# Mutating a minibinder against a Bacillus FERM domain-containing protein

The target is a FERM domain-containing protein from Bacillus, possibly a single domain of it, and the binder is a 71-residue minibinder. All structures and binding effects described here are computed predictions rather than measurements.

Starting binder: MERYRVRVRNESVGDDAIEDGTIAQLPDGSFAFESDDGNVTPVHVSHINPIDDLIRFLQKYPIVLEARRLN

Target: MIPMLEYKDILNQTLEVELILGSMYFTIKDEYRRYVHCVFSRNRAREFMRILSNREMAELLDQGGDLLRIRPLNDGYFGIEIESKGMDKGFAIDKQQAQELSNWFQRVHKL

Folding the sequences together gives this model.
């Protein structure tokens, strides 16, 4: 079982994606260990998947009031931005990372 | 060992699937959910301790629908 995905960027921020009882949990943590997060049901995670595949821009609000924004960037990058707890943080993933996230998501939801 | 009796949404079982069981803090400090069927699932949430804070966090979304502390 793959427990989570973890990516680091050039600013030493960390993007973590993992499952909590089948729900999809995103966290962006900065170099000072401050963090933002959001949690999506299986159906909302499928919507996130479709957005990545179609290279669309979108906002996804979780039921706790936390917000995830996705937008395509140049050269196949995607911007992921999370707003929670009065803070917002962004993390850019490259083309390979976006594909890995999509593949990981499809595998874990076939449980 | 600190434990909560819980009703959870466990989407690994199926969309909107509901299970009853126990969330417990293990001796290594990590958390796990044991369903009434006997299946044990890790519950990994970075940056959250103790178990009371974990339960409160999981109720927000919600993943934990009902909770009662056991001891």
């Amino acid at each position: 079982m793959i427990p989570m995905l973890e990516y680091k960027d050039i600013l030493n921020q960390t993007l973590e994606v993992e499952l909590i009882l089948g729900s999809m949990y995103f966290t962006i943590k900065d170099e000072y260990r401050r963090y933002v997060h959001c949690v999506f049901s299986r159906n909302r995670a499928r919507e996130f998947m479709r957005i990545l595949s179609n290279r669309e821009m979108a906002e996804l609000l979780d039921q706790g009031g936390d917000l995830l924004r996705i937008r395509p960037l140049n050269d196949g990058y995607f911007g992921i931005e999370i707003e929670s707890k009065g803070m917002d943080k962004g993390f850019a993933i490259d083309k390979q990372q976006a594909q890995e996230l999509s593949n990981w998501f499809q595998r874990v939801h076939k449980l | 060992m600190e434990r909560y009796r819980v009703r959870v949404r466990n989407e690994s079982v199926g969309d909107d699937a509901i299970e009853d069981g126990t969330i417990a803090q293990l001796p290594d400090g990590s958390f796990a959910f044991e369903s009434d069927d006997g299946n044990v699932t890790p519950v990994h949430v970075s940056h959250i301790n103790p178990i009371d804070d974990l339960i409160r966090f999981l109720q927000k979304y919600p993943i934990v629908l009902e909770a009662r502390r056991l001891n």

The starting binder gathers Val8, Asn10, Phe33, Thr41 and Ile63 around target Leu21. Binder Glu11 and Ser12 hydrogen-bond to the backbone of that target loop, and binder Asp15 forms salt bridges with target Arg42 and Arg46. Along the target's strands, binder Val45 rests on Ile20 and Tyr25, binder Phe57 on Tyr25 and His37, and binder Tyr61 on Val39. Tyr61 also hydrogen-bonds to target Asp66.

Each design mutates the best binder so far, called the reference, and is compared with it.

1. Model output for R9D, N10I, T41S and F57L: severely impaired binding. No reliable pose emerges, so only the old contacts can guide us. Binder Asn10 and Thr41 flank target Leu21, while binder Phe57 meets target Tyr25 and His37. Disturbing both patches may be too much, though no single mutation can be blamed.

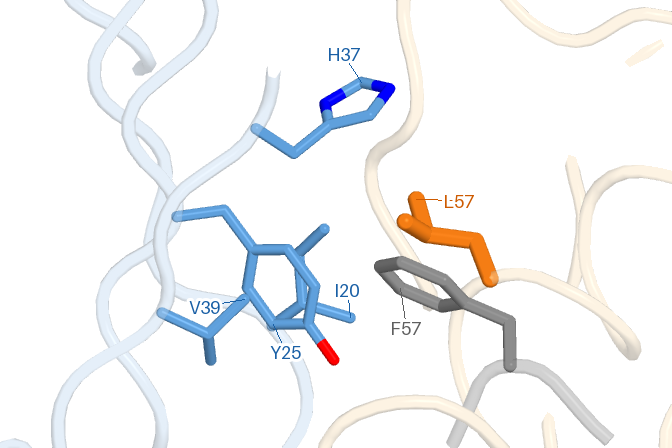
F57L near target Ile20, Tyr25, His37 and Val39, with the old side chain gray, the new one orange and target residues blue. The close-ups each come from a single predicted structure, whose polar contacts are dashed; the text goes by what most predictions agree on, which may be fewer bonds.

2. As long as S46R and I48V are included, the binder is predicted to track the reference closely. Binder Ser46 only grazes the target, the longer arginine reaches target Met4, and position 48 makes no lasting contact either way. The added contact brings no evident net gain, and neither mutation is kept.

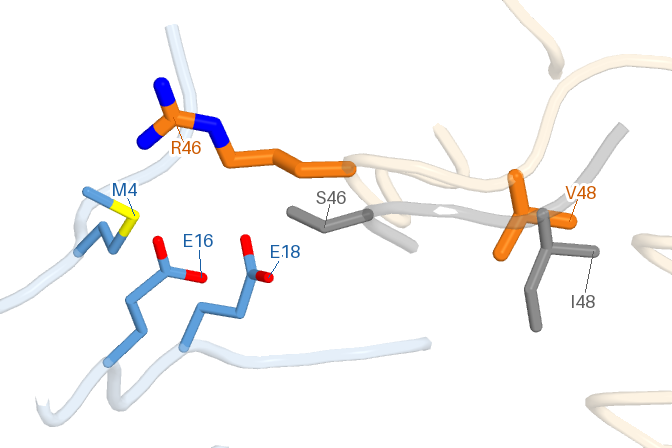
S46R and I48V with target Met4, Glu16 and Glu18.

3. Once N10S, E11D, D15A and Y61T are made, the modelled interaction is badly undermined. The binder cannot be placed with confidence. All four side chains shrink: alanine cannot form salt bridges with target Arg42 and Arg46, and threonine probably falls short of target Asp66. Several losses may therefore add up.

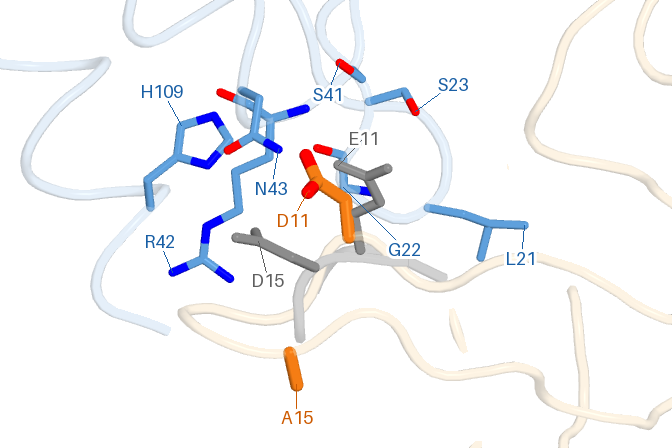
E11D and D15A overlaid on the reference pose, near target Leu21, Gly22, Ser41 and Arg42.

4. In silico, D15E, T22I, P62G and R68E should raise affinity. Binder Glu15, one methylene longer than aspartate, trades the salt bridges for packing and a hydrogen bond with target Asn43. Position 62 still just brushes target Gln63, and positions 22 and 68 make no stable contact. The trade may help, but so may changes within the binder. This design becomes the reference.

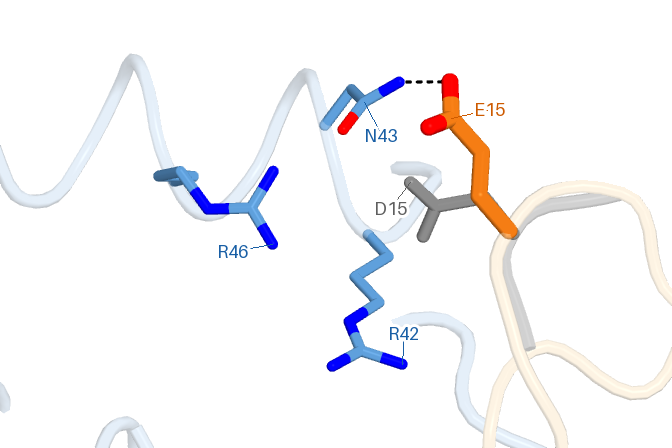
D15E with target Arg42, Asn43 and Arg46.

5. Following E11T and V45M, the complex shows greatly impaired predicted binding. Binder Thr11 keeps its backbone hydrogen bonds to target Leu21 and Arg42 but loses glutamate's packing against target Gly22, Ser41 and Arg42. Binder Met45 retains valine's partners, while binder Ile63 loses target Ile20. A short, branched threonine may cover too little surface, or methionine may crowd the interface.

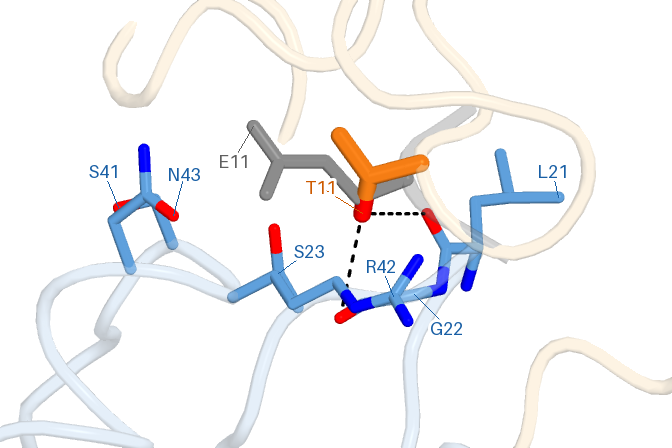
E11T with target Leu21, Gly22, Ser41 and Arg42.

6. Model output for V8Y and I63R: much weaker binding. There is no dependable pose. In the reference, binder Val8 and Ile63 give target Leu21 compact, nonpolar neighbours. Tyrosine may be too bulky there, and burying arginine's charge beside a leucine is likely to be costly.

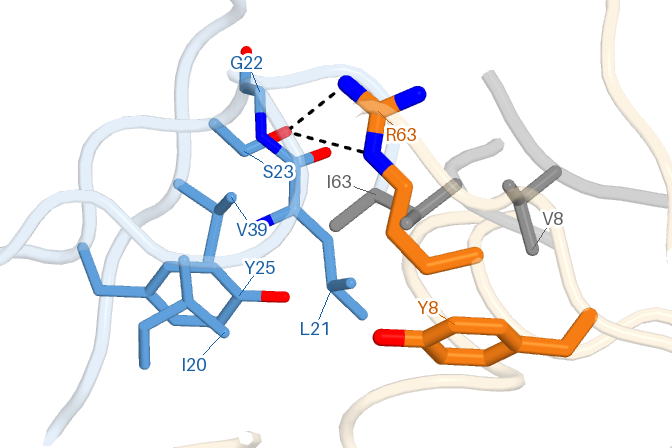
I63R and V8Y with target Ile20, Leu21, Ser23 and Val39.

7. With F57Q and Y61H included, the binder is expected to fall far below the reference. Its placement is uncertain. In the reference, binder Phe57 covers target Tyr25, His37 and Val39, and binder Tyr61 lies against target Val39, Asp62, Gly64 and Asp66. Smaller, more polar side chains probably cannot replace these broad aromatic faces.

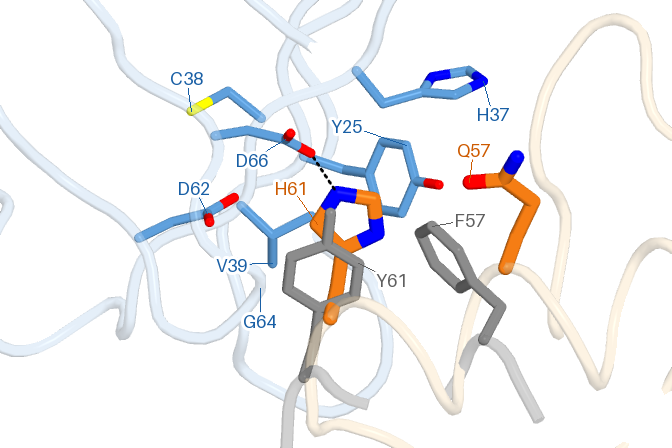
Y61H and F57Q with target Tyr25, His37, Val39, Asp62 and Asp66.

8. Once G14W, H44N and Y61H are made, the predicted interaction is severely weakened. No trustworthy pose results. Binder Gly14 and His44 hardly meet the target, though replacing glycine with tryptophan could strain the loop. Y61H recurs from design 7, raising the suspicion that histidine cannot reproduce tyrosine's hydrogen bond to target Asp66.

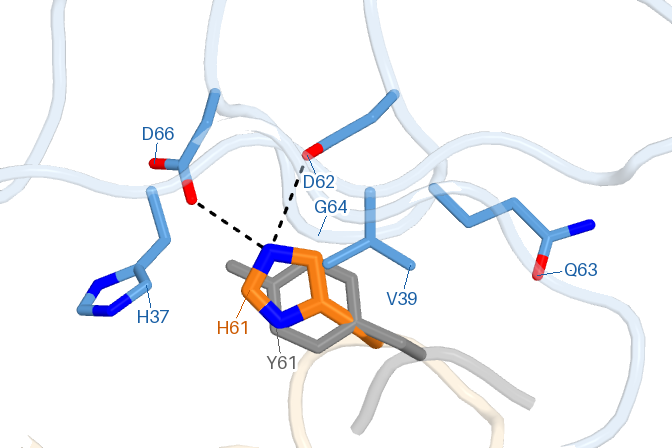
Y61H with target His37, Val39, Asp62 and Asp66.

9. In silico, V8I and S12R should lower affinity. Binder Ile8 still contacts target Leu21, and binder Arg12 now leans on it too, giving up serine's hydrogen bond to the backbone of target Gly22. Binder Asn10 also loses that leucine. A new hydrogen bond from binder His44 to target Glu18 apparently does not compensate.

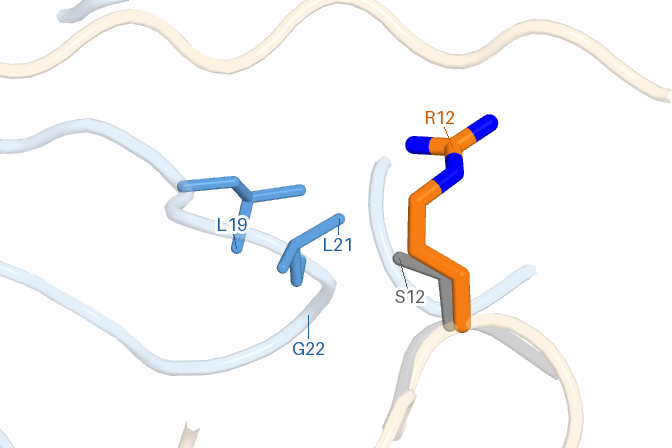
S12R with target Leu19, Leu21 and Gly22.

10. Following F57Y and Y61F, the modelled complex shows sharply impaired binding. Merely moving a hydroxyl from one ring to another leaves no reliable pose. Binder Phe61 cannot donate the side-chain hydrogen bond to target Asp66, and binder Tyr57 brings a polar group to a packed site near target Val39. Either could be responsible.

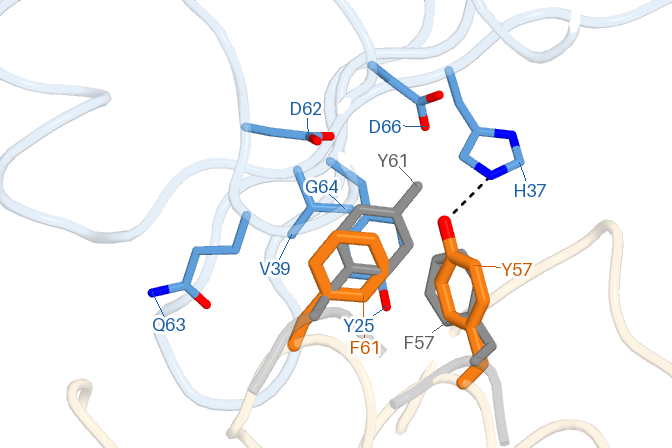
Y61F and F57Y with target Tyr25, His37, Val39 and Asp66.

11. Model output for N10D and S12D: strongly impaired binding. Binder Asp10 only skims target Leu21, and binder Asp12 loses the hydrogen bond to target Gly22, although binder Ser46 gains one to target Glu18. Carboxylates plausibly suit this spot poorly, since they resist burial and cannot donate to a backbone carbonyl.

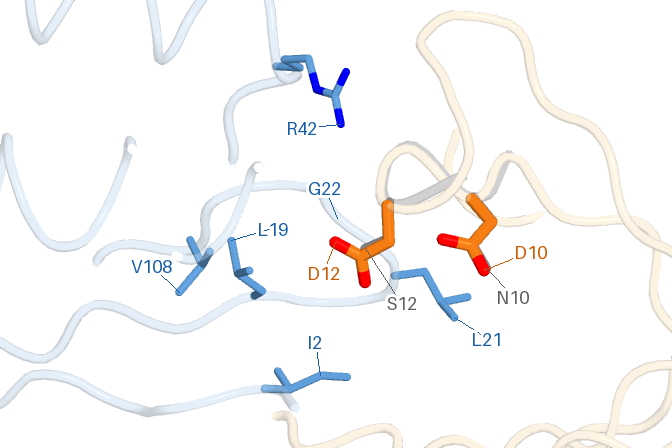
S12D and N10D with target Leu21, Gly22 and Arg42.

12. As long as E11G, E15D and G62N are included, the binder is predicted to underperform the reference by a wide margin. Binder Gly11 keeps its backbone bonds but loses glutamate's packing, as threonine does in design 5. Binder Asp15 still hydrogen-bonds to target Asn43 without nestling against it, and binder Asn62 remains peripheral. New polar links to target Glu18 and Asp66 seem not to offset the lost packing.

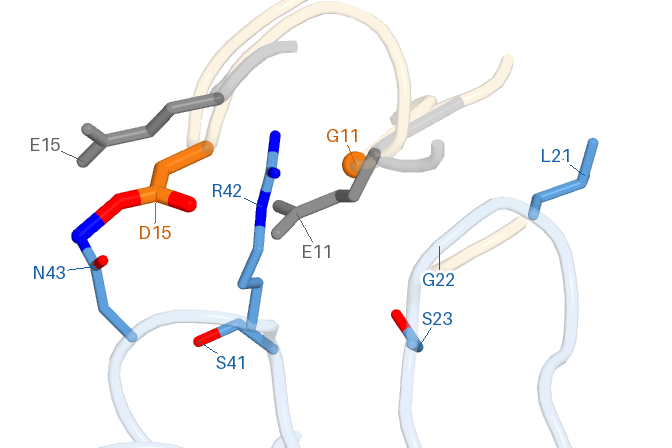
E11G and E15D with target Leu21, Ser41, Arg42 and Asn43.

13. Once A32V and S46R are made, the computed interaction is strengthened. Binder Arg46 touches target Met4 and forms a salt bridge with target Glu16, despite the like charge of nearby target Lys29. Binder Val32 makes no stable contact, and binder Val45 loses target Tyr25. The bridge may help, but S46R also appears in the neutral design 2, so A32V or the surrounding sequence may matter. Both mutations enter the reference.

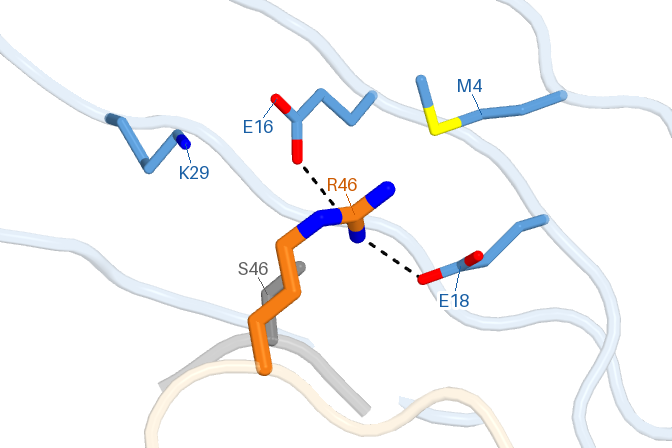
S46R with target Met4, Glu16, Glu18 and Lys29.

14. In silico, N10W, E15Y and H44K should lower affinity greatly. No convincing pose is found. Tryptophan may not fit where binder Asn10 meets target Leu21, and E15Y removes a negative charge near the target's arginines. Binder His44 has only glancing contacts, so the lysine's role is unclear.

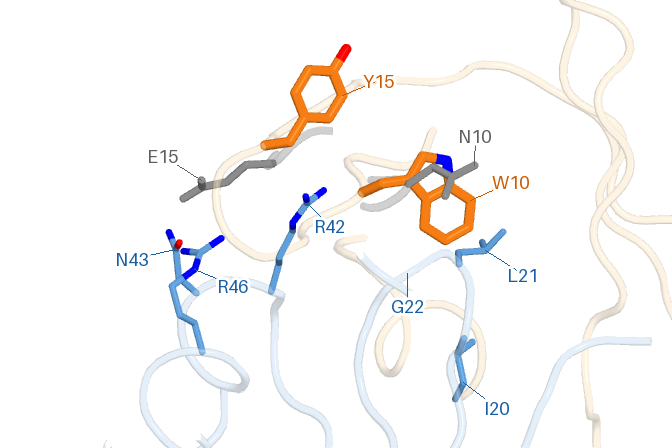
E15Y and N10W overlaid on the reference pose, near target Leu21, Arg42, Asn43 and Arg46.

15. Following E19Q, P50K and V64A, the complex shows greatly improved predicted binding. None of these positions steadily touches the target, before or after. Elsewhere, binder Arg9 gains a hydrogen bond to target Ser23, binder Val45 regains target Tyr25, and binder Phe57 settles against target Val39. The effect seems indirect, and the contacts do not explain how it arises. This design becomes the reference.

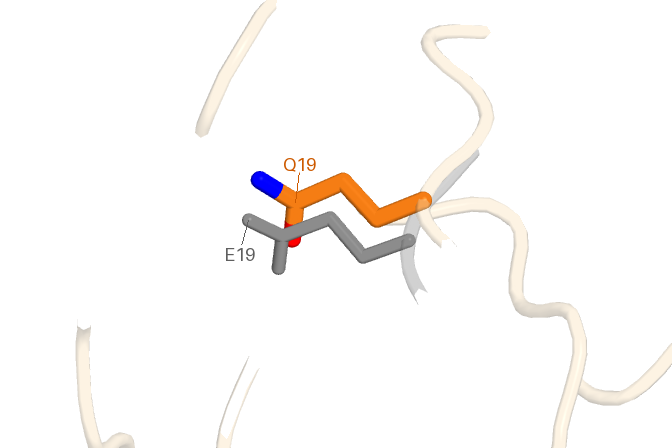
E19Q, with no target residue close enough to draw.

16. Model output for R9S, S12M and I63M: heavily impaired binding. Binder Ser9 loses the hydrogen bond to target Ser23, and binder Met12 swaps its bond to target Gly22 for packing there and against target Leu19. Binder Met63 shifts from target Leu21 toward target Val39. Binder Asn10 and Thr41 also leave that leucine, suggesting a disrupted pocket even though binder Leu58 moves in.

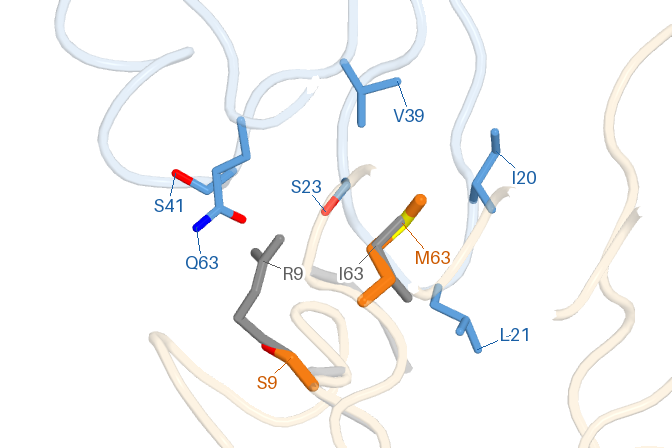
I63M and R9S with target Ile20, Leu21, Ser23 and Val39.

17. With E15Y and Y61K included, the binder is expected to trail the reference badly. Binder Tyr15 rests against target Arg42 and Asn43 but forfeits the salt bridge that Glu15 now makes with target Arg46. Binder Lys61 pairs with target Asp62 and Asp66 yet covers less surface than tyrosine, and other contacts rearrange. New salt bridges need not repay such losses, perhaps because charged groups must shed water to pair.

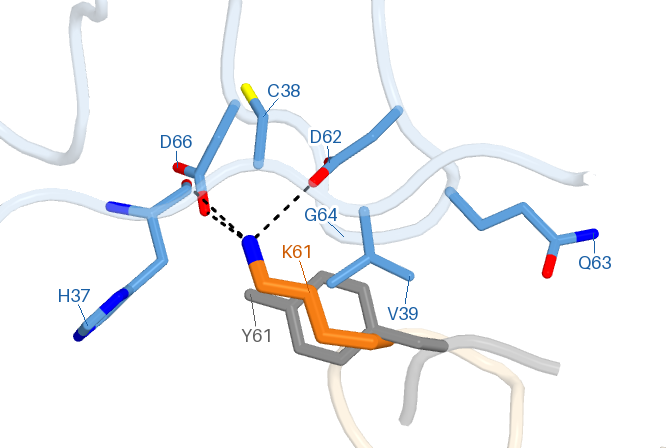
Y61K with target His37, Val39, Asp62 and Asp66.

18. Once R46F, H47V, Y61S and I63L are made, the modelled interaction is deeply undermined. Binder Phe46 touches target Glu16 and Thr27 but offers no salt bridge, while binder Val47 keeps target Tyr35. Binder Ser61 retains only target Val39, and binder Leu63 scarcely reaches target Ile20 and Leu21. Lost polar bonds and looser packing probably both contribute.

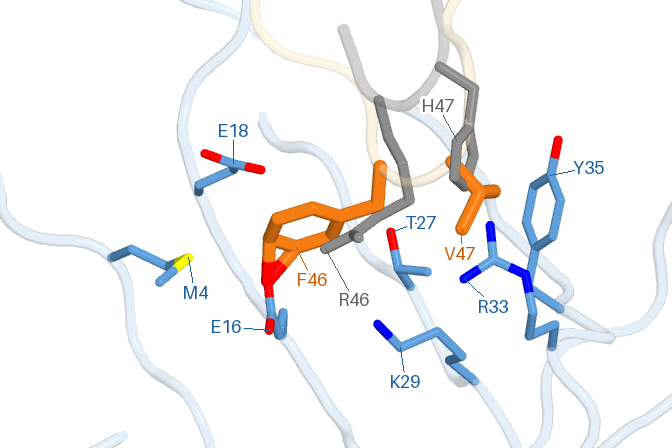
R46F and H47V with target Glu16, Thr27, Lys29 and Tyr35.

Design 15 is the best overall and is predicted to bind far better than the start. It carries D15E, E19Q, T22I, A32V, S46R, P50K, P62G, V64A and R68E, and its interface is modelled with confidence.

Final binder: MERYRVRVRNESVGEDAIQDGIIAQLPDGSFVFESDDGNVTPVHVRHINKIDDLIRFLQKYGIALEAERLN

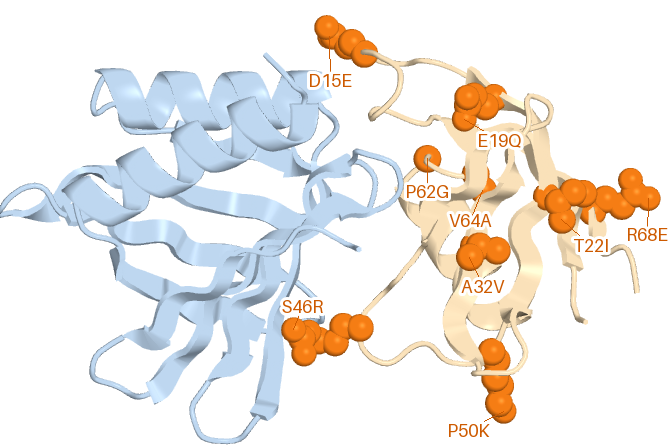
The final complex, with the target pale blue, the binder pale orange and side chains that differ from the start as orange spheres.

The predictions favor a close fit around target Ile20 and Leu21, supplied by binder Val8, Asn10, Phe33, Thr41, Val45 and Ile63, all nonpolar or uncharged. Beside them, they favor glutamate's reach at binder position 11 and a small hydrogen-bond donor at 12. Over target Val39, they favor phenylalanine at 57 and tyrosine at 61, which hydrogen-bonds to target His37 and Asp66. At the edges, binder Glu15 complements target Asn43 and Arg46, binder Arg46 pairs with target Glu16, and binder Arg9 bonds to target Ser23.

Because the mutations come in groups, each preference is an inference. The predictions disfavor added bulk or charge around target Leu21, shortening binder Glu11, and replacing either binder Phe57 or Tyr61. Every predicted gain leaves this core sequence intact and changes only the rim or positions that do not steadily touch the target.